Student: What chemical problem does this site pose for a nanobody?

Tutor: The target is a bacterial FAS1-like dehydratase domain-containing protein. Its site combines oily helical surfaces, arginines and polar strand residues, so a binder must bury hydrophobic groups without stranding charges or hydrogen-bonding partners. The structures and outcomes here all come from prediction, not from experiment.

Student: Here are the sequences, numbered sequentially along each chain rather than by an antibody scheme.

Target: MPMNPAREGTWYAPVRFEVREEHVSRFARAVGDDGSFVPPTFVTAPEISAGLAQAVADAELGLDFARVVHSEQEYEWSRPVRVGDVLEVVSQVESIRTKGGHEFLTLRTEIRDADGDLVVVARSSLVVRGNT

Starting nanobody: QVQLVESGGGLVQPGGSLRLSCAASRSIISLQVVGWYRQAPGKERESVASHLLVGLTHYADSVKGRFTISRDNAKNTVYLQMNSLKPEDTAVYYCTTYDLMTFEESWGQGTQVTVSS

Predicted starting complex, target first:
């Protein structure tokens, strides 16, 4: 079943995410980082907790994650994530496109701190093999 | 918790290849960091490779260009392709997962890889 193009532009509900030292330490171990600083890739944790998890759970979108054959991440940083940050994570289905029997989904995730200041904008671009 | 079962280990000559597989008991590996650690006798466990959702990978310097981590979400399986094996690669290899939402780790029981002539 193809994804529903009517979901393009949808904003999912905000997700609150607290950056705890324990979780950062476990993440650094899991990805093989030496743990000197919060690894820049730790941002995938709040990103996945909101946008991707919400998109997977959105039955009206119809994302079949088992058919994802390629993915990319892009980040526009305003500042690094720090232990102790309390983040507001808000994601949007930015675009849905179909080409050549594949579907292309872009999720845009805006991450702000407790003062409302932007920390990072993430884009996750997924290529989904179509089932024709 | 997620149960992880490794397979594909064994004895191989230097320069040979092995493919390790890790089957997960639940489909939730699609939203997790997956990885491989190894532990040689008398040494601490070390990260070999990790694969974050959305195409982010990391490899230990000692295996770059020789090992490739991948996952098949449809089969709920993680792979480690090991090429150009060296005696220094001899270790017990553990499949690991890390849940990005709960921050819980899961570990397999390990599979032995022995590289010797």
């Amino acid at each position: 079943m193809p994804m529903n193009p009517a979901r393009e532009g949808t904003w999912y509900a905000p997700v609150r995410f607290e950056v705890r030292e324990e979780h950062v330490s476990r993440f650094a171990r899991a990805v093989g980082d030496d743990g000197s600083f919060v690894p820049p890739t730790f941002v995938t944790a709040p990103e996945i907790s909101a946008g991707l998890a919400q998109a997977v759970a959105d039955a009206e979108l119809g994302l079949d994650f088992a058919r994802v054959v390629h993915s990319e991440q892009e980040y526009e940083w305003s500042r690094p994530v720090r232990v102790g940050d309390v983040l507001e994570v808000v994601s949007q289905v930015e675009s849905i496109r179909t080409k050549g029997g594949h579907e292309f989904l872009t999720l845009r995730t805006e991450i702000r701190d407790a003062d409302g200041d932007l920390v990072v904008v993430a884009r996750s671009s997924l290529v989904v093999r179509g089932n024709t | 918790q997620v149960q992880l079962v490794e397979s594909g280990g064994g004895l191989v000559q230097p320069g040979g290849s092995l493919r390790l597989s890790c089957a997960a008991s639940r489909s939730i590996i699609s939203l997790q960091v997956v990885g491989w650690y190894r532990q040689a006798p008398g040494k601490e466990r070390e990260s070999v490779a990790s694969h974050l959702l959305v195409g982010l990978t990391h490899y230990a310097d000692s295996v770059k260009g020789r090992f490739t981590i991948s996952r098949d979400n449809a089969k709920n399986t993680v792979y480690l392709q090991m090429n150009s094996l060296k005696p220094e690669d001899t270790a017990v290899y553990y499949c690991t997962t890390y849940d990005l939402m709960t921050f819980e780790e899961s570990w397999g029981q390990g599979t032995q890889v022995t590289v010797s002539s």

Each round applies swaps to the nanobody's parent sequence, the best design so far. What does the first, Ser50→Glu, do?

Tutor: Predicted binding is reduced. This CDR2 serine rests against target Val31 and hydrogen-bonds to its backbone. Glutamate is longer and cannot donate that bond, which may be why the variant has no reliable pose. The parent stays.

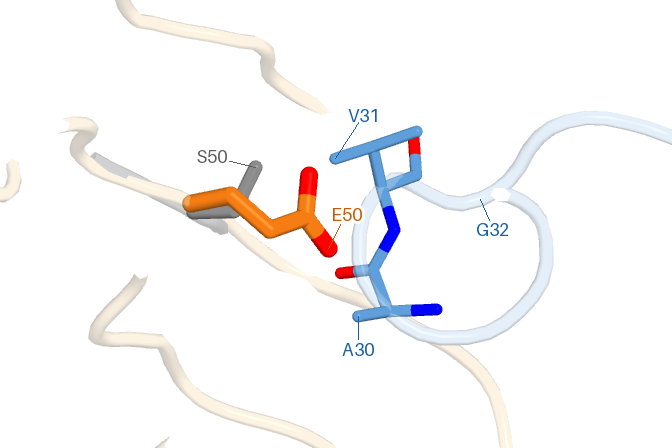
Ser50→Glu beside target Ala30, Val31 and Gly32, with the old side chain gray, the new one orange and target residues blue. Dashes in these pictures mark polar contacts in a single prediction; a bond that most other predictions lack is treated as absent in the text.

Student: Round two combines Leu52→Thr and Leu56→Arg in CDR2 with Tyr98→Arg in CDR3.

Tutor: Predicted binding is greatly reduced. In the parent, binder Leu52 covers target Phe27, Val31 and Thr44, Leu56 meets Thr41, and Tyr98 lies across Arg26, Phe27 and Ala30. Adding polarity and charge plausibly spoils this packing, but the variant cannot be placed confidently and no single swap can be blamed.

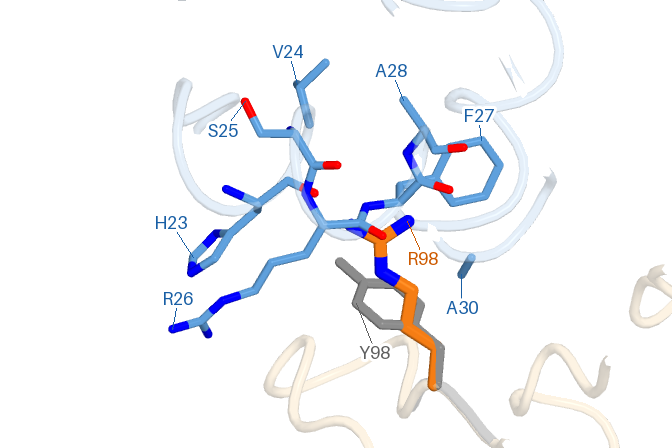
Tyr98→Arg near target His23, Arg26, Phe27 and Ala30, with the variant laid onto the parent's pose.

Student: What about Ser50→Asp?

Tutor: It is inferior by the score, again without a dependable pose. Aspartate is shorter than glutamate, so the shared problem is probably a negative charge where serine's hydroxyl meets the backbone of target Val31. We keep serine.

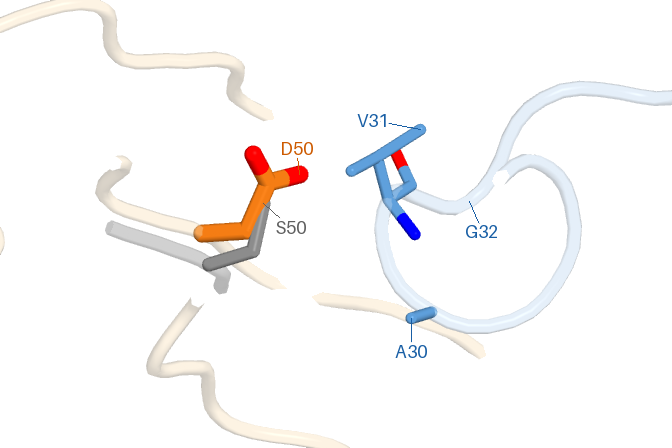
Ser50→Asp next to target Ala30, Val31 and Gly32.

Student: Next come Leu52→Ile and Gly55→Ser, both in CDR2.

Tutor: Predicted binding is improved, and both carry forward. Ile52 keeps leucine's contacts with target Phe27, Val31 and Thr44 and adds Thr41. Ser55 only grazes the target strand from His70 to Gln73, giving up glycine's backbone bond to Ser71, and some CDR1 and CDR3 packing goes too. The branched isoleucine may fit better, though the pair is not separated.

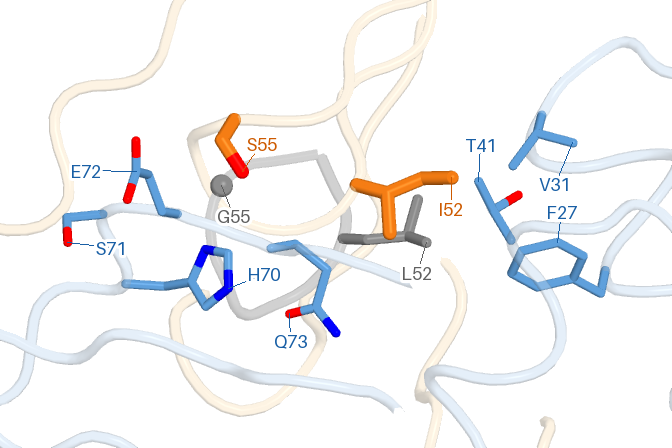
Leu52→Ile and Gly55→Ser with target Phe27, Val31, Thr41 and His70 through Gln73.

Student: And Tyr98→Gly with Leu100→Ile, in CDR3?

Tutor: The variant is far inferior by the score, and its pose is uncertain. Glycine removes the ring that covers target Arg26, Phe27 and Ala30, along with a hydrogen bond to the His23 backbone. Isoleucine moves the branch point of a side chain touching target Phe27 and Ala45. A gap at 98 is a likely cost, but either swap could contribute.

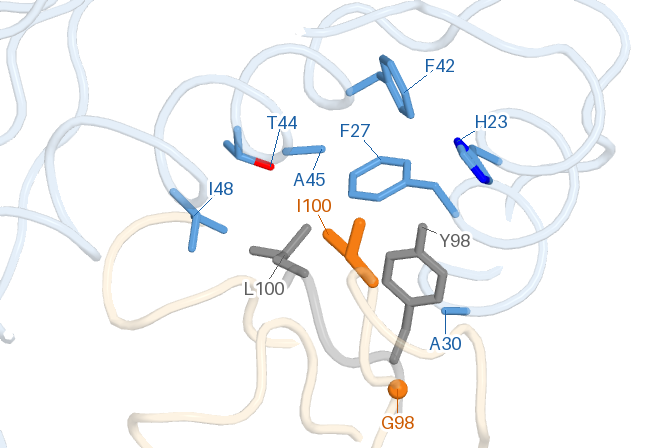
Tyr98→Gly and Leu100→Ile among target His23, Phe27, Ala30, Ala45 and Ile48.

Student: Round six is Leu53→Ser alone.

Tutor: This one is superior by the score and joins the parent sequence. By now the CDR2 leucine hardly reaches target His70, whereas serine sits against it. Binder Leu31 also picks up target Phe65, and Leu100 regains Ile48. Perhaps a smaller residue lets the surrounding loops settle closer.

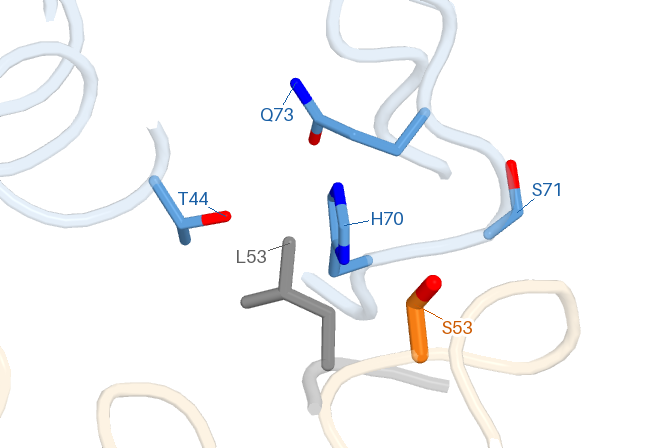
Leu53→Ser near target Thr44, His70, Ser71 and Gln73.

Student: How do Ser55→Phe, Leu56→Tyr and Leu100→Ala fare?

Tutor: Predicted binding is sharply reduced. The rings do find partners: Phe55 reaches target Thr44, Ile48 and Gln73, and Tyr56 hydrogen-bonds to Tyr75. But the nanobody shifts, and its framework Tyr37 loses a bond to the target Arg29 backbone. Ala100 touches Phe17 instead of leucine's Phe27, Thr44, Ala45 and Ile48. The new contacts apparently cannot repay those losses.

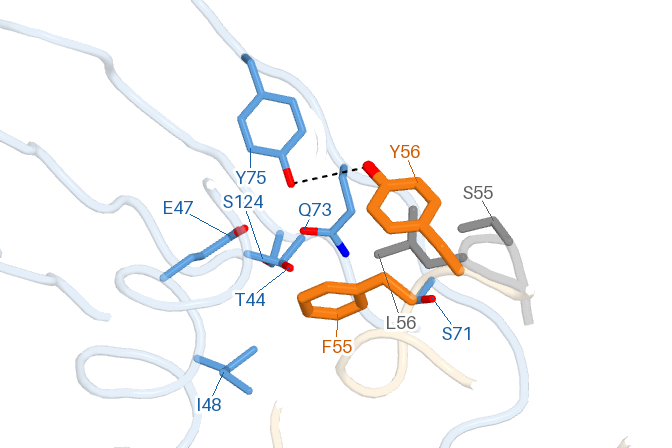
Ser55→Phe and Leu56→Tyr near target Thr44, Ile48, Gln73 and Tyr75, with the old binder laid onto the new pose.

Student: Round eight has one swap per CDR: Leu31→Tyr, Val54→Leu and Tyr98→Leu.

Tutor: Predicted binding is improved, so all three enter the parent sequence. Tyr31 extends leucine's contact with target Phe65 to Ile48 and Leu52, as suits a broad ring on an oily patch. Where valine only brushed the strand, Leu54 pairs backbone to backbone with target His70 and Ser71, and binder Ser55 also pairs with Ser71. Leu98 still covers target Arg26, Phe27 and Ala30, suggesting that tyrosine's bond to His23 is dispensable. The credit belongs to the set.

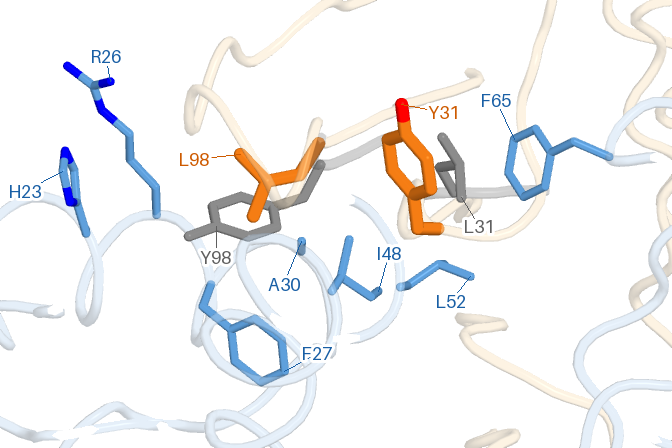
Leu31→Tyr and Tyr98→Leu with target Arg26, Phe27, Ala30, Ile48, Leu52 and Phe65.

Student: What happens with Tyr31→Asp and Leu100→Phe?

Tutor: They are much inferior by the score. Asp31 abandons target Leu52 and Phe65 and scarcely meets Ile48, while Phe100 touches the same residues as leucine. A short, charged group on that hydrophobic patch is the likelier culprit, although the extra bulk at 100 may matter too.

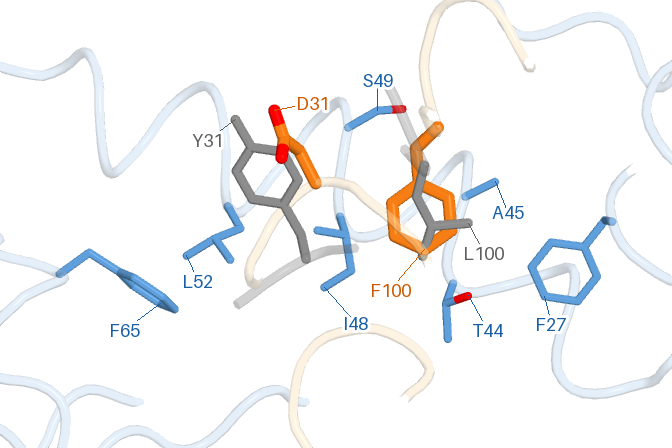
Tyr31→Asp and Leu100→Phe against target Phe27, Thr44, Ala45, Ile48, Leu52 and Phe65.

Student: Then Ser53→Phe and Leu54→Ile?

Tutor: Predicted binding is reduced. Phe53 leaves target His70 for Ile48, Leu52 and Gln73. Ile54 contacts target Phe65, Val68 and Ser71, but the backbone pairing of binder positions 54 and 55 disappears, and Tyr31 loses Phe65. Together with round six, this suggests that bulk at 53 crowds its neighbours.

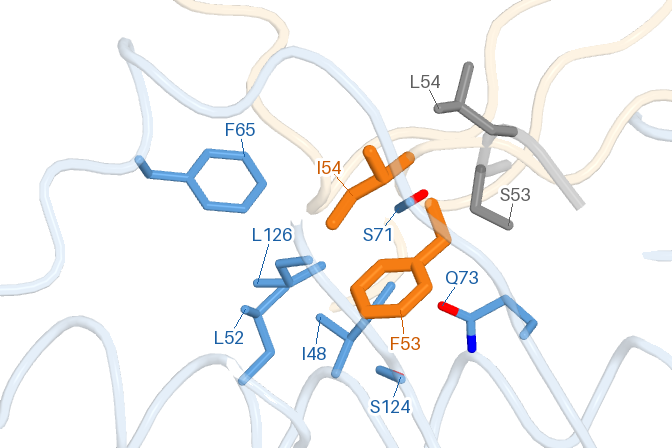
Ser53→Phe and Leu54→Ile near target Ile48, Leu52, Phe65, Ser71 and Gln73, with the old binder laid onto the new pose.

Student: Round eleven brings Ile29→Phe and Ser30→Gly in CDR1, plus His58→Lys in CDR2.

Tutor: Predicted binding is essentially unchanged, so the parent stays. Phe29 meets target Phe65 as isoleucine does, and position 30 makes only glancing contact either way. Lys58 replaces a faint touch on target Val31 with a bond to the Gly32 backbone and a salt bridge to Asp33. Meanwhile, binder Leu54 loses its strand pairing, so gains and losses may cancel.

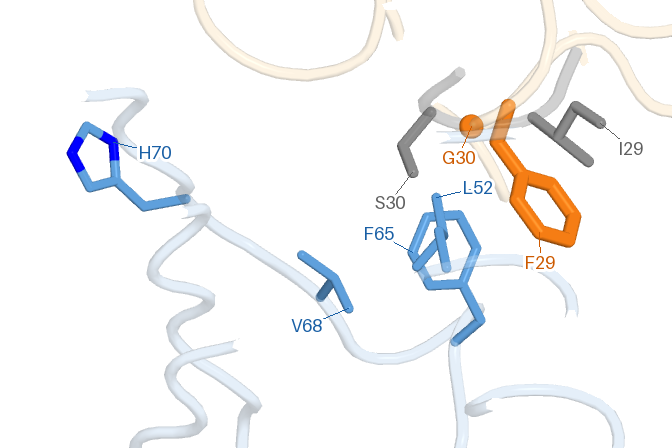
Ile29→Phe and Ser30→Gly beside target Leu52, Phe65, Val68 and His70.

Student: What does Ser30→Gly do by itself?

Tutor: Alone, it is inferior by the score. Neither residue makes firm contact, so the effect is probably indirect: glycine may loosen CDR1. Binder Tyr31 slips off target Phe65, and Ser53 and Leu54 lose their hold on His70. The accompanying swaps in round eleven presumably compensate for this cost.

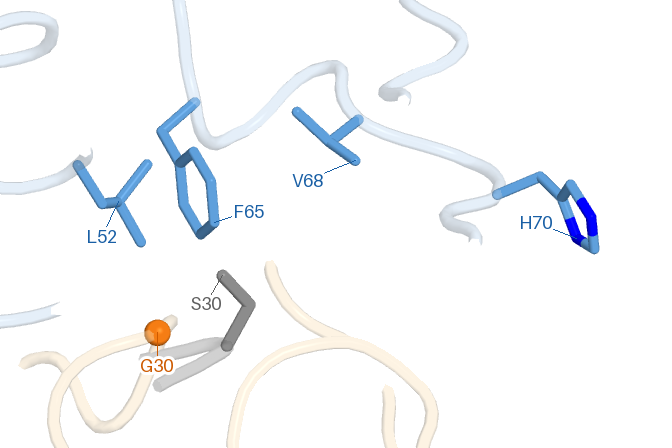
Ser30→Gly near target Leu52, Phe65, Val68 and His70.

Student: Now take Tyr31→Asp, Ser50→His and Phe103→Ile.

Tutor: Predicted binding is heavily reduced. The nanobody moves, and Asp31 has no lasting partner. His50 bonds to the backbone of target Ala30 instead of Val31. In CDR3, Phe103 nestles among target Phe17, His23, Phe42 and Ala45, whereas Ile103 lies against Glu22, His23 and Arg26. With several anchors disturbed at once, their shares are unknown.

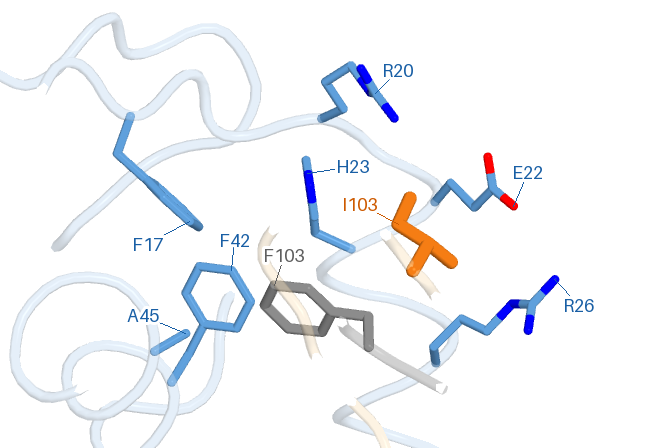
Phe103→Ile with target Phe17, Glu22, His23, Arg26, Phe42 and Ala45.

Student: Round fourteen is Tyr31→Phe.

Tutor: Predicted binding is reduced. Phenylalanine retains target Ile48 and Leu52 but misses Phe65, and binder Leu54 no longer pairs with the strand. Tyrosine's hydroxyl has no evident hydrogen-bond partner, so the contacts give only a partial explanation. Its extra reach may help position the loops.

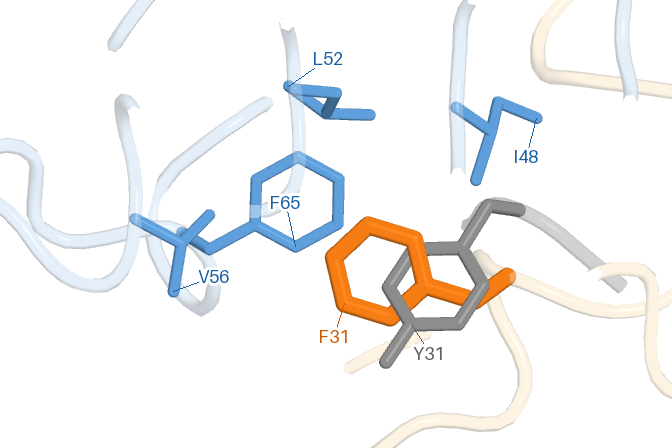
Tyr31→Phe facing target Ile48, Leu52, Val56 and Phe65.

Student: What of Ile29→Thr, Leu56→Met and Glu105→Ile?

Tutor: By the score, the trio is far inferior. Thr29 still touches target Phe65, and Met56 keeps Thr41 and Gln73. The clearest chemical change is in CDR3, where Ile105 touches target Arg26 but cannot replace glutamate's salt bridge with Arg29. That loss plausibly matters, though it is not isolated and Leu54's strand pairing also goes.

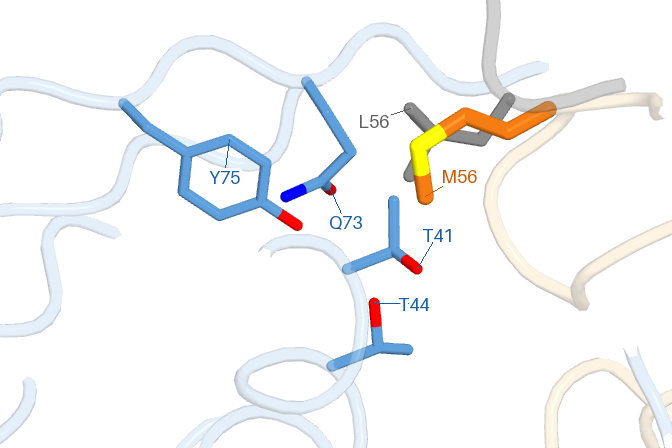
Leu56→Met near target Thr41, Thr44, Gln73 and Tyr75.

Student: And Phe103→His?

Tutor: Predicted binding is strongly reduced. Histidine keeps the backbone bond to target Arg26 and adds a hydrogen bond to His23, yet loses Phe17, Phe42 and Ala45. Since this is a lone swap, it is good evidence that the pocket prefers a large nonpolar ring to an extra polar bond.

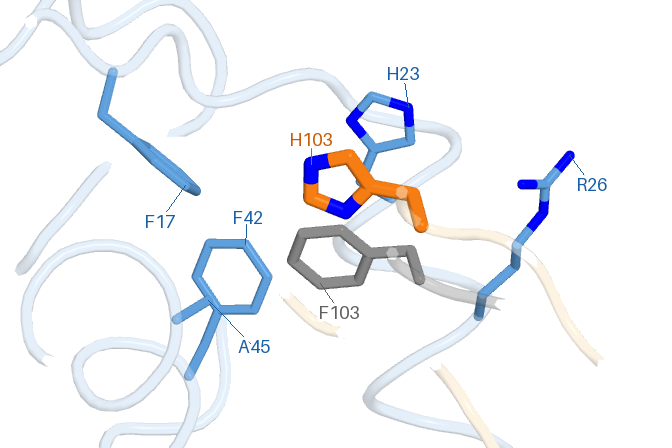
Phe103→His among target Phe17, His23, Arg26, Phe42 and Ala45.

Student: Which design comes out best overall?

Tutor: The one from round eight, carrying Leu31→Tyr, Leu52→Ile, Leu53→Ser, Val54→Leu, Gly55→Ser and Tyr98→Leu. Its predicted binding is greatly improved over the start, and its interface is modelled with confidence.

Final nanobody: QVQLVESGGGLVQPGGSLRLSCAASRSIISYQVVGWYRQAPGKERESVASHISLSLTHYADSVKGRFTISRDNAKNTVYLQMNSLKPEDTAVYYCTTLDLMTFEESWGQGTQVTVSS

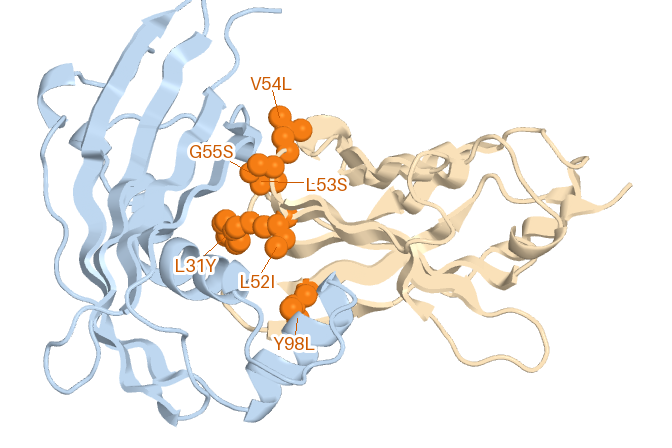
The final complex, with the target pale blue, the binder pale orange and side chains that differ from the start as orange spheres.

Student: So what does this target want from a binder?

Tutor: The predictions favor hydrophobic coverage of its helices. That means binder Phe103 in the pocket of target Phe17, His23, Phe42 and Ala45, and binder Tyr31 across target Ile48, Leu52 and Phe65. Less directly, they support aliphatic side chains at binder positions 52, 98 and 100 around target Phe27.

Polar contacts border this core. Binder Ser50 bonds to the target Val31 backbone, and Glu105 pairs with target Arg29. A small serine at binder position 53 accompanies the backbone pairing of Leu54 and Ser55 with the strand at target His70 and Ser71.

The predictions disfavor acids at binder position 50, glycine alone at 30, phenylalanine at 31 and histidine at 103. Combined swaps also caution against charge at 31, bulk at 53, tiny residues at 98 or 100, and losing the acid at 105.